Nanobody substitutions against a BRCT domain-containing protein

The surface this nanobody covers on its target, a BRCT domain-containing protein from Actinopolyspora, combines a helical patch rich in leucine, methionine and cysteine, a rim of polar and charged residues, and an extended stretch near the end of the chain. Every structure and every effect on binding described here is computed by a structure prediction model, and none is measured.

The target sequence, possibly one domain of the protein, is: MYFNGTTILLIGGSAELEKFREWARRSGFRLAGRVGPEVRYVIADEDVLDGSCTPEQGRMLARARGSGLECLSPATGQSCLRMLLEGRTPEVGRSGTVLTGGR

The starting nanobody is: ELQLVESGGGLVQAGGSLTVSCAASGRTSGIALMGWSRQAPGKERELVAGIISKGAAKYADTVKGRFTISRDNAKNTLYLQMNSLKPEDTAMYYCAAVLQLSSSEPEIYWGQGTQVTVSG

Co-folded model of the target and the binder:
Amino acid sequence: MYFNGTTILLIGGSAELEKFREWARRSGFRLAGRVGPEVRYVIADEDVLDGSCTPEQGRMLARARGSGLECLSPATGQSCLRMLLEGRTPEVGRSGTVLTGGR
Amino acid sequence: ELQLVESGGGLVQAGGSLTVSCAASGRTSGIALMGWSRQAPGKERELVAGIISKGAAKYADTVKGRFTISRDNAKNTLYLQMNSLKPEDTAMYYCAAVLQLSSSEPEIYWGQGTQVTVSG
């Protein structure tokens, strides 16, 4: 269903992040450019997550992590948020039939 | 690799309550989302509840107000408290986790499931 104006912090400038931005706006999320108490999710470019980032981006990421927020790549963030919005999980992947030790 | 083990399923009368648990072990760093799905015989698996990080929990309309998902990050354990159970809630309940990988699409992991049967 809708996320009722839930706020996402975006960190980075890649084409992947811009595609995520467009999807998030259409899906009803609010977008932030800096850390704040309303932020519930953080989506950051893979380079930012790996530490290849500007000092400002690094400070934002550190503040988000210090607040206990998980910081996700655009691909992971979109997959997770789609699952919640659509109420479905993919049937593909590692199913419960993949037993410990019996994969 | 990430392993998910559910427990706490069982037989309960309609109107009753039950808590199911999911313990995550192995490679637990990078878990982006945890959730519960269920599948009744002859039906498609449906997401019941999910939570990303410290974000708000989300619920299927069919369980909203009756079920509560919570996550204990220190124990890497996910809980689903189910109240006011109905026969329609009878299903195998599966724990799901989405693991963030550094340079590829995220992977989804499933537990083996725990059976919840609501009689009456």
């Amino acid at each position: 269903m809708y996320f009722n104006g839930t706020t996402i912090l975006l960190i980075g400038g890649s084409a992947e992040l811009e595609k995520f931005r467009e999807w998030a706006r259409r899906s009803g999320f609010r977008l932030a450019g800096r850390v704040g108490p309303e932020v519930r999710y953080v989506i950051a470019d893979e380079d930012v997550l790996d530490g290849s980032c500007t000092p400002e981006q690094g400070r934002m990421l550190a503040r988000a992590r210090g607040s206990g927020l998980e910081c996700l790549s655009p691909a992971t963030g979109q997959s997770c948020l789609r699952m919640l919005l659509e109420g479905r999980t993919p049937e593909v992947g590692r199913s419960g039939t993949v037993l410990t030790g019996g994969r | 690799e990430l392993q998910l083990v559910e427990s706490g399923g069982g037989l309960v009368q309609a109107g009753g309550s039950l808590t199911v648990s999911c313990a995550a072990s192995g490679r637990t760093s990078g878990i982006a989302l945890m959730g519960w799905s269920r599948q009744a015989p002859g039906k498609e698996r449906e997401l019941v509840a999910g939570i990303i990080s410290k974000g708000a929990a989300k619920y299927a309309d069919t369980v909203k107000g009756r079920f509560t998902i919570s996550r204990d990050n220190a124990k890497n354990t996910l809980y689903l408290q189910m109240n006011s159970l109905k026969p329609e809630d009878t299903a195998m309940y599966y724990c799901a986790a989405v693991l963030q990988l550094s340079s590829s699409e995220p992977e989804i992991y499933w537990g083996q499931g725990t059976q919840v049967t609501v009689s009456g």

Residues are numbered sequentially along each chain, not by an antibody scheme. Each round makes substitutions in the template, the best design so far, and is compared with it.

The binder's E107, in CDR3, forms a salt bridge with target R94. What does reversing its charge with E107K do?

Predicted binding is stronger, and E107K enters the template. K107 lies against target G96, T97 and V98. Binder I108 loses a backbone hydrogen bond to target R94, while binder P106 gains one to target L99. Giving up the salt bridge may let CDR3 settle better along this target strand.

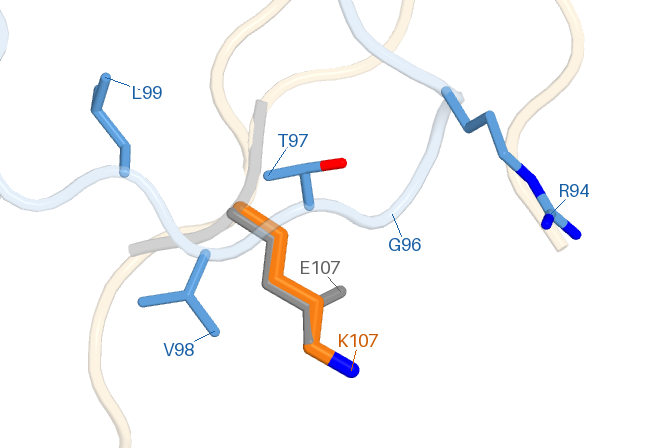
E107K beside target R94 and G96 to L99, with the old side chain gray, the new one orange and target residues blue. Dashes in these pictures mark polar contacts in a single prediction; the text goes by what most predictions agree on, which may be fewer bonds.

Binder S53, in CDR2, hydrogen-bonds to the backbone of target E70, and binder P106 touches target T76 and L99. How does S53Y+P106I fare?

The pair comes out behind in the prediction. The binder shifts, with Y53 lying along target G68, L69 and E70, while I106 keeps target T76 but loses the backbone bond to L99. Looser pairing with the strand may be the cost, though neither substitution can be blamed alone.

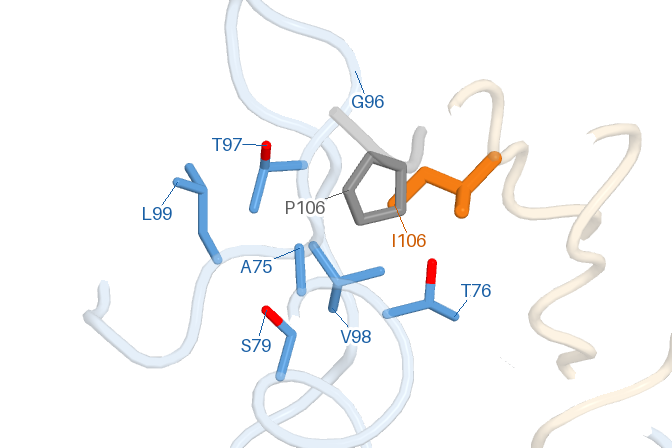
P106I with target A75, T76, S79 and G96 to L99.

In CDR2, binder I52 nestles among target Y41, C80, L81 and L84. What follows when I52G removes the side chain?

The variant is far less likely to bind, by the model, which cannot place it reliably on the target. Glycine presumably leaves this hydrophobic patch uncovered and makes the loop more flexible.

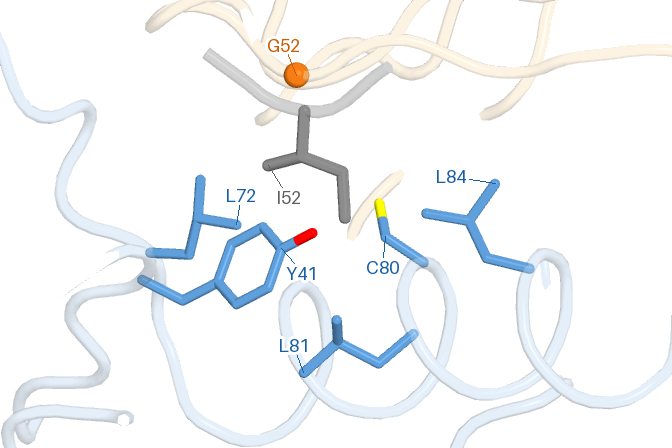
I52G laid onto the template's pose, near target Y41, C80, L81 and L84.

Binder G30, in CDR1, has no consistent contact with the target. Does G30H make a difference?

It is predicted to bind more weakly. H30 finds no lasting partner either, and the binder's framework residue L47 loses touch with target R88. The contacts do not really explain this result.

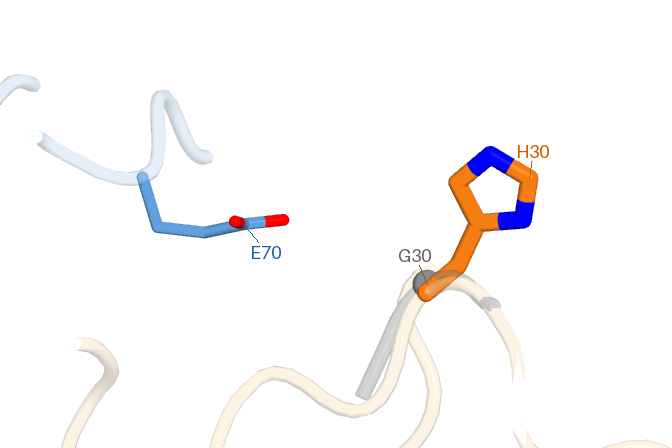
G30H with target E70.

The binder's Q100, in CDR3, hydrogen-bonds to the backbone of target C71 and S73 and the side chains of S73 and T76, and rests against target L72. How does the similarly shaped Q100E compare?

Predicted binding is much weaker. E100 retains the bonds to target S73 and T76 but loses C71 and L72, and binder P106 loses its backbone bond to target L99. A likely reason is that glutamine's amide can donate a hydrogen bond to a backbone carbonyl, which a carboxylate cannot.

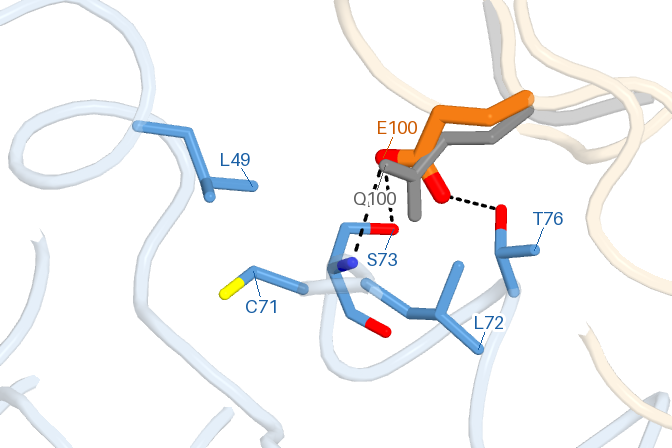
Q100E among target C71, L72, S73 and T76.

What if Q100V puts a small hydrophobic residue in place of that same glutamine, beside target L72 and T76?

This is predicted to be severely damaging, and no dependable arrangement of the complex emerges. Valine is shorter and has no side-chain hydrogen bonds to offer. Together with Q100E, this suggests that the site needs both the reach and the amide of glutamine.

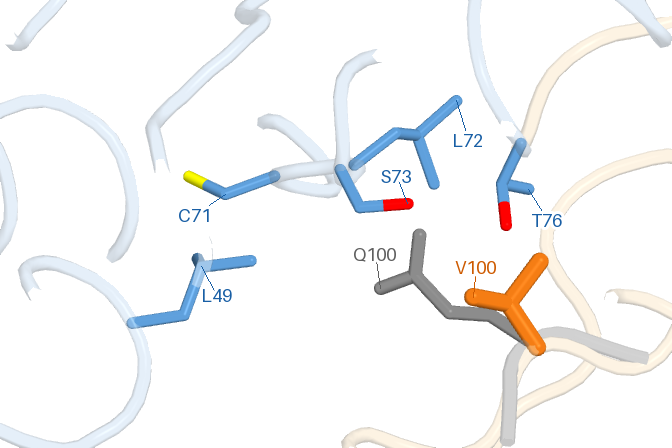
Q100V laid onto the template's pose, near target C71, L72, S73 and T76.

Binder A56, in CDR2, only grazes target Y41. What comes of enlarging it with A56W?

The variant is less likely to bind, by the model. W56 reaches target F3, R40 and L84, but binder K54 parts from target G68. The large ring may be accommodated at the expense of the neighbouring loop, so added contact need not mean a better fit.

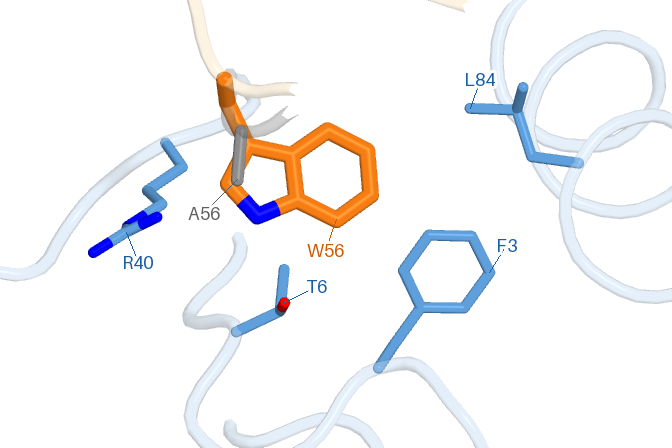
A56W with target F3, T6, R40 and L84.

Within CDR3, binder L101 has no regular target partner, while binder P106 meets target T76 and L99. What is the effect of L101R+P106A?

The design is predicted to bind more tightly, and both substitutions join the template. R101 makes no steady contact, and A106 keeps target T76 and the backbone bond to L99. Elsewhere, binder G30 and K54 gain backbone hydrogen bonds to target E70 and R40 respectively, and binder I52 moves from target C80 and L81 toward F3. Replacing proline may relax the loop, or arginine may suit an exposed position better than leucine, but the two effects cannot be separated.

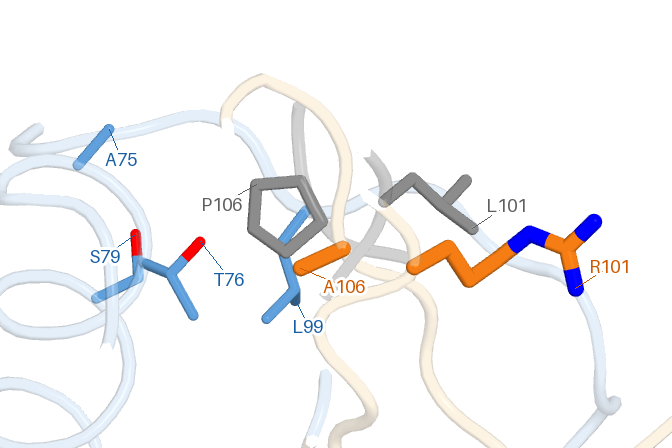
L101R+P106A with target A75, T76, S79 and L99.

Binder I52 now touches target F3 and Y41, and binder Q100 still bonds to target C71, S73 and T76. Where does I52W+Q100A land?

It comes out far behind in the prediction, without a trustworthy pose. Given the earlier changes at binder position 100, losing the amide could be explanation enough, so little can be concluded about tryptophan.

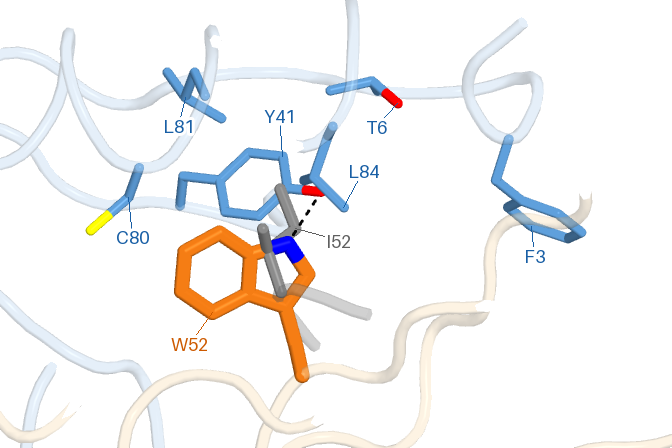
I52W among target F3, Y41, C80, L81 and L84.

Binder A106 sits against target T76, and binder I108 against target P90 and T97, with both making backbone bonds to the target strand. What does A106S+I108M bring?

The pair is predicted to be tolerated, with about the same binding, and the template stays as it is. S106 adds hydrogen bonds to target T76 and T100, and M108 touches target M83, T89 and P90. The backbone pairing survives, which may matter more than these side-chain differences.

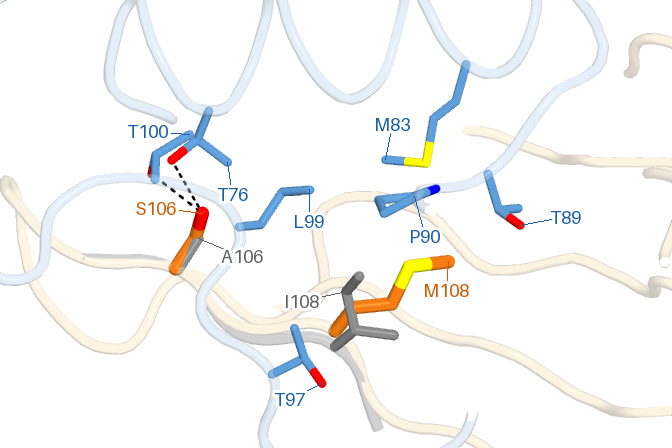
A106S+I108M with target T76, M83, T89, P90 and T100.

In CDR2, binder K58 lies against target F3 and L84 and hydrogen-bonds to the latter's backbone. How does K58Y perform?

Predicted binding is far weaker. Y58 touches target L84 and G87, but the F3 contact and the hydrogen bond disappear, as does binder A106's bond to target L99. Lysine seems to fit because its flexible chain covers hydrophobic surface while its amine reaches a carbonyl.

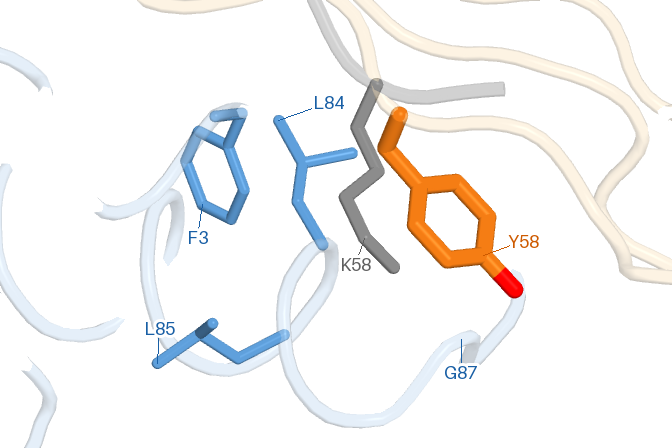
K58Y beside target F3, L84, L85 and G87.

Binder K54, also in CDR2, meets target R40 through a backbone hydrogen bond. What happens when K54D places an acid near that arginine?

The variant is much less likely to bind, by the model, and its position on the target is uncertain. Aspartate might disturb the loop's shape or be repelled by target E70, next to CDR2, but there are no reliable contacts to confirm either idea.

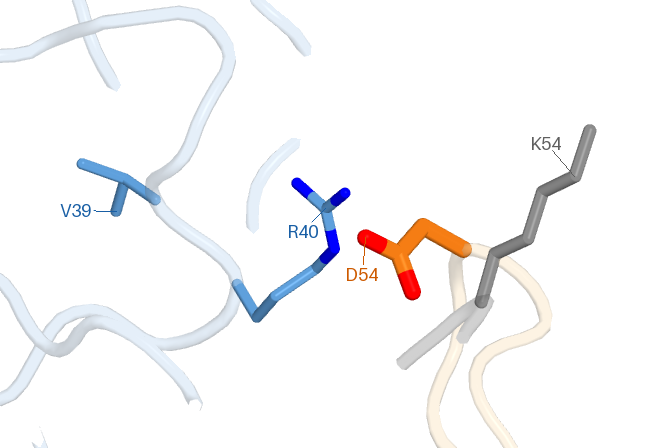
K54D with target V39 and R40.

Binder G30 makes a backbone hydrogen bond with target E70, and binder I108 leans on target P90 and T97. How does the more polar G30S+I108D do?

It is predicted to be highly damaging, leaving no convincing docked arrangement. Putting a charge where isoleucine and methionine both find nonpolar contact is a plausible cause. However, G30H also weakens predicted binding, so losing the glycine may contribute.

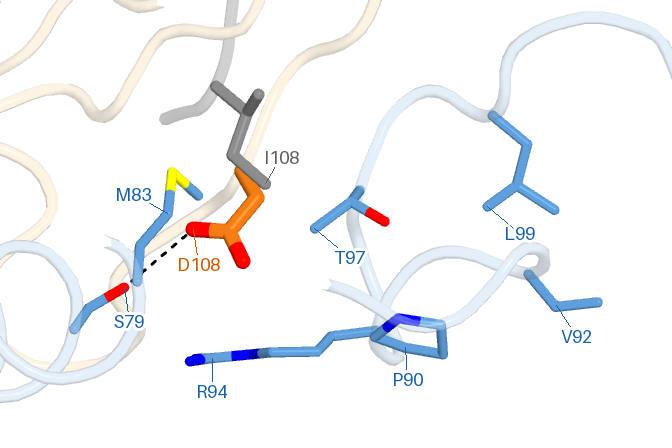
I108D near target M83, P90, V92, T97 and L99.

The binder's S103, in CDR3, touches target E46 and L49 and hydrogen-bonds to target D50. What does S103K do at this acidic patch?

It is predicted to bind much more weakly, even though K103 forms salt bridges with target D47 and D50. The contact with target L49 goes, as do the backbone bonds from binder G30 and K54 to the target. The longer side chain may push the binder into a poorer position, for which surface salt bridges offer little compensation.

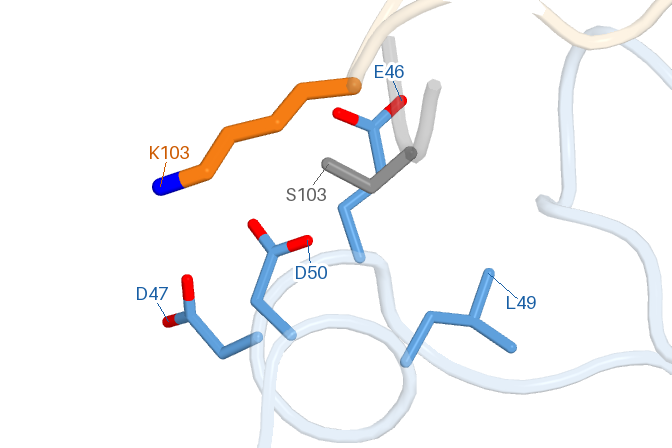
S103K with target E46, D47, L49 and D50.

Binder Y109, at the end of CDR3, rests on target S95. What is the result of Y109G?

The design falls far behind in the prediction. G109 has no persistent contact, and binder V98 and A106 lose interactions with target L99. The effect seems too large for the S95 contact alone, suggesting that tyrosine also supports the shape of CDR3.

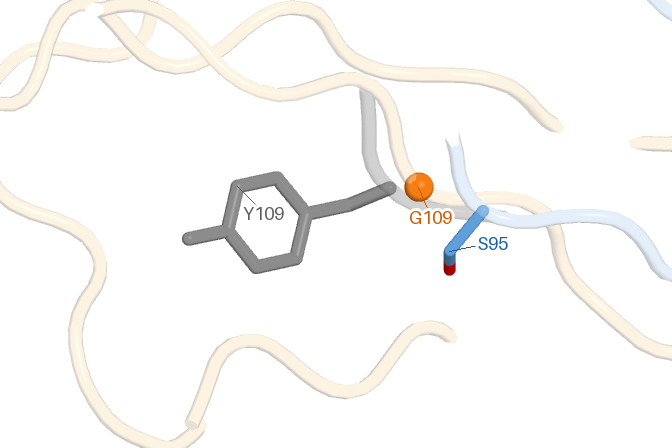
Y109G beside target S95.

In the present template, binder A56 lightly brushes target F3, T6 and R40. How does A56P compare?

It comes out ahead in the prediction, and the template takes on A56P. P56 fits against target M1, F3 and T6, and binder I52 returns to target C80, L81 and L84, although the backbone bonds to target E70 and R40 are lost. Unlike tryptophan, proline probably adds hydrophobic contact without crowding, and it may also stiffen CDR2.

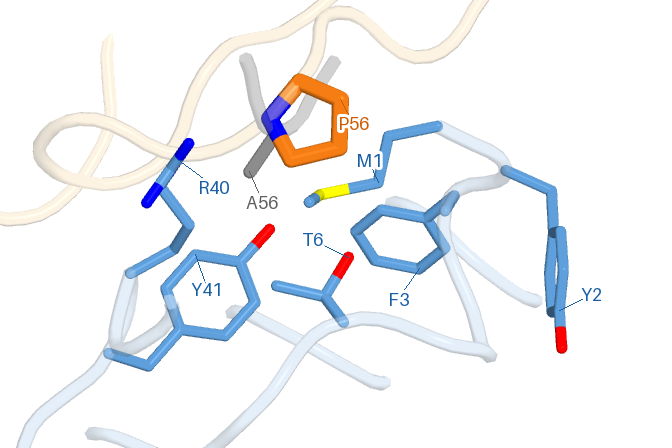
A56P among target M1, F3, T6, R40 and Y41.

Binder I52 again contacts target Y41, C80, L81 and L84, while binder K107 runs along target G96, T97 and V98. What does I52Y+K107M yield?

Predicted binding is much weaker. Y52 leaves the helix for target R40, Y41, E70 and L72, and binder P56 loses target F3, whereas M107 keeps the same partners as lysine. This points to tyrosine being too bulky for the isoleucine site, though the loss of charge at position 107 could also matter.

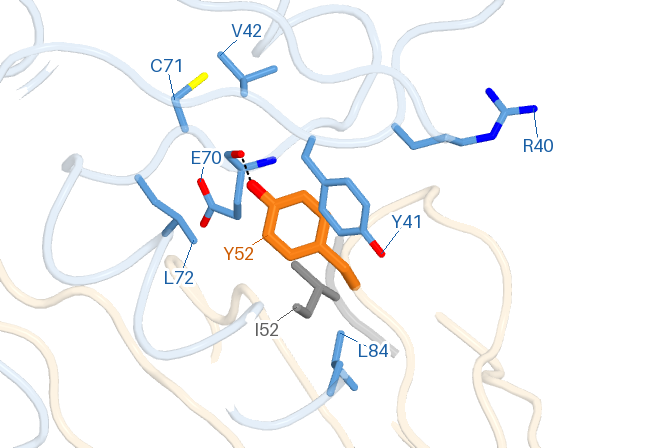
I52Y with target R40, Y41, E70, L72 and L84.

The best design overall carries A56P+L101R+P106A+E107K and is predicted to bind far more tightly than the starting nanobody, with a confidently modelled interface.

Its sequence is: ELQLVESGGGLVQAGGSLTVSCAASGRTSGIALMGWSRQAPGKERELVAGIISKGPAKYADTVKGRFTISRDNAKNTLYLQMNSLKPEDTAMYYCAAVLQRSSSEAKIYWGQGTQVTVSG

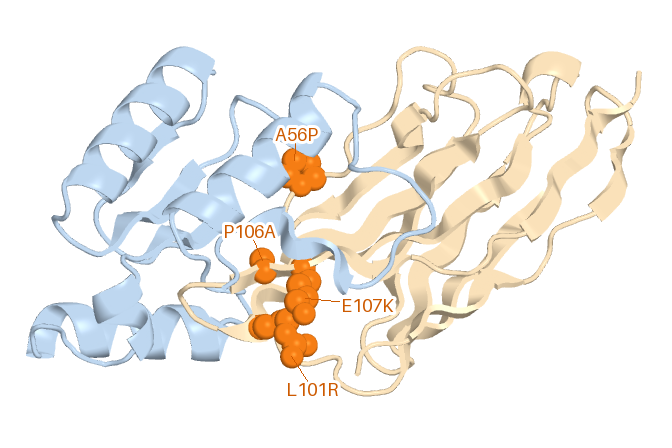
The whole final complex, with the target pale blue, the binder pale orange and the side chains of A56P+L101R+P106A+E107K as orange spheres.

The predictions favor a binder that covers the target's hydrophobic patch with moderately sized side chains. In CDR2, that means isoleucine at 52 against target Y41, C80, L81 and L84, proline at 56 against the target's N-terminus, and lysines at 54 and 58. In CDR3, they favor glutamine at 100, bonding to the backbone of target C71 and S73, and a small serine at 103 beside target D50.

They also favor backbone pairing between binder positions 106 to 108 and the target strand from G96 to T100. This goes with alanine at 106, introduced alongside arginine at 101, lysine rather than glutamate at 107, a hydrophobic residue at 108 and tyrosine at 109. Serine at 106 with methionine at 108 does about as well.

The changes to avoid in the binder, by the model, are glycine at 52 or 109, histidine at 30, large aromatic rings at 56, 58 and probably 52, loss of the amide at 100, and acids at 54 and probably 108. A nearby opposite charge is a poor guide on its own: close fit and preserved backbone pairing appear to matter more to predicted binding than added salt bridges.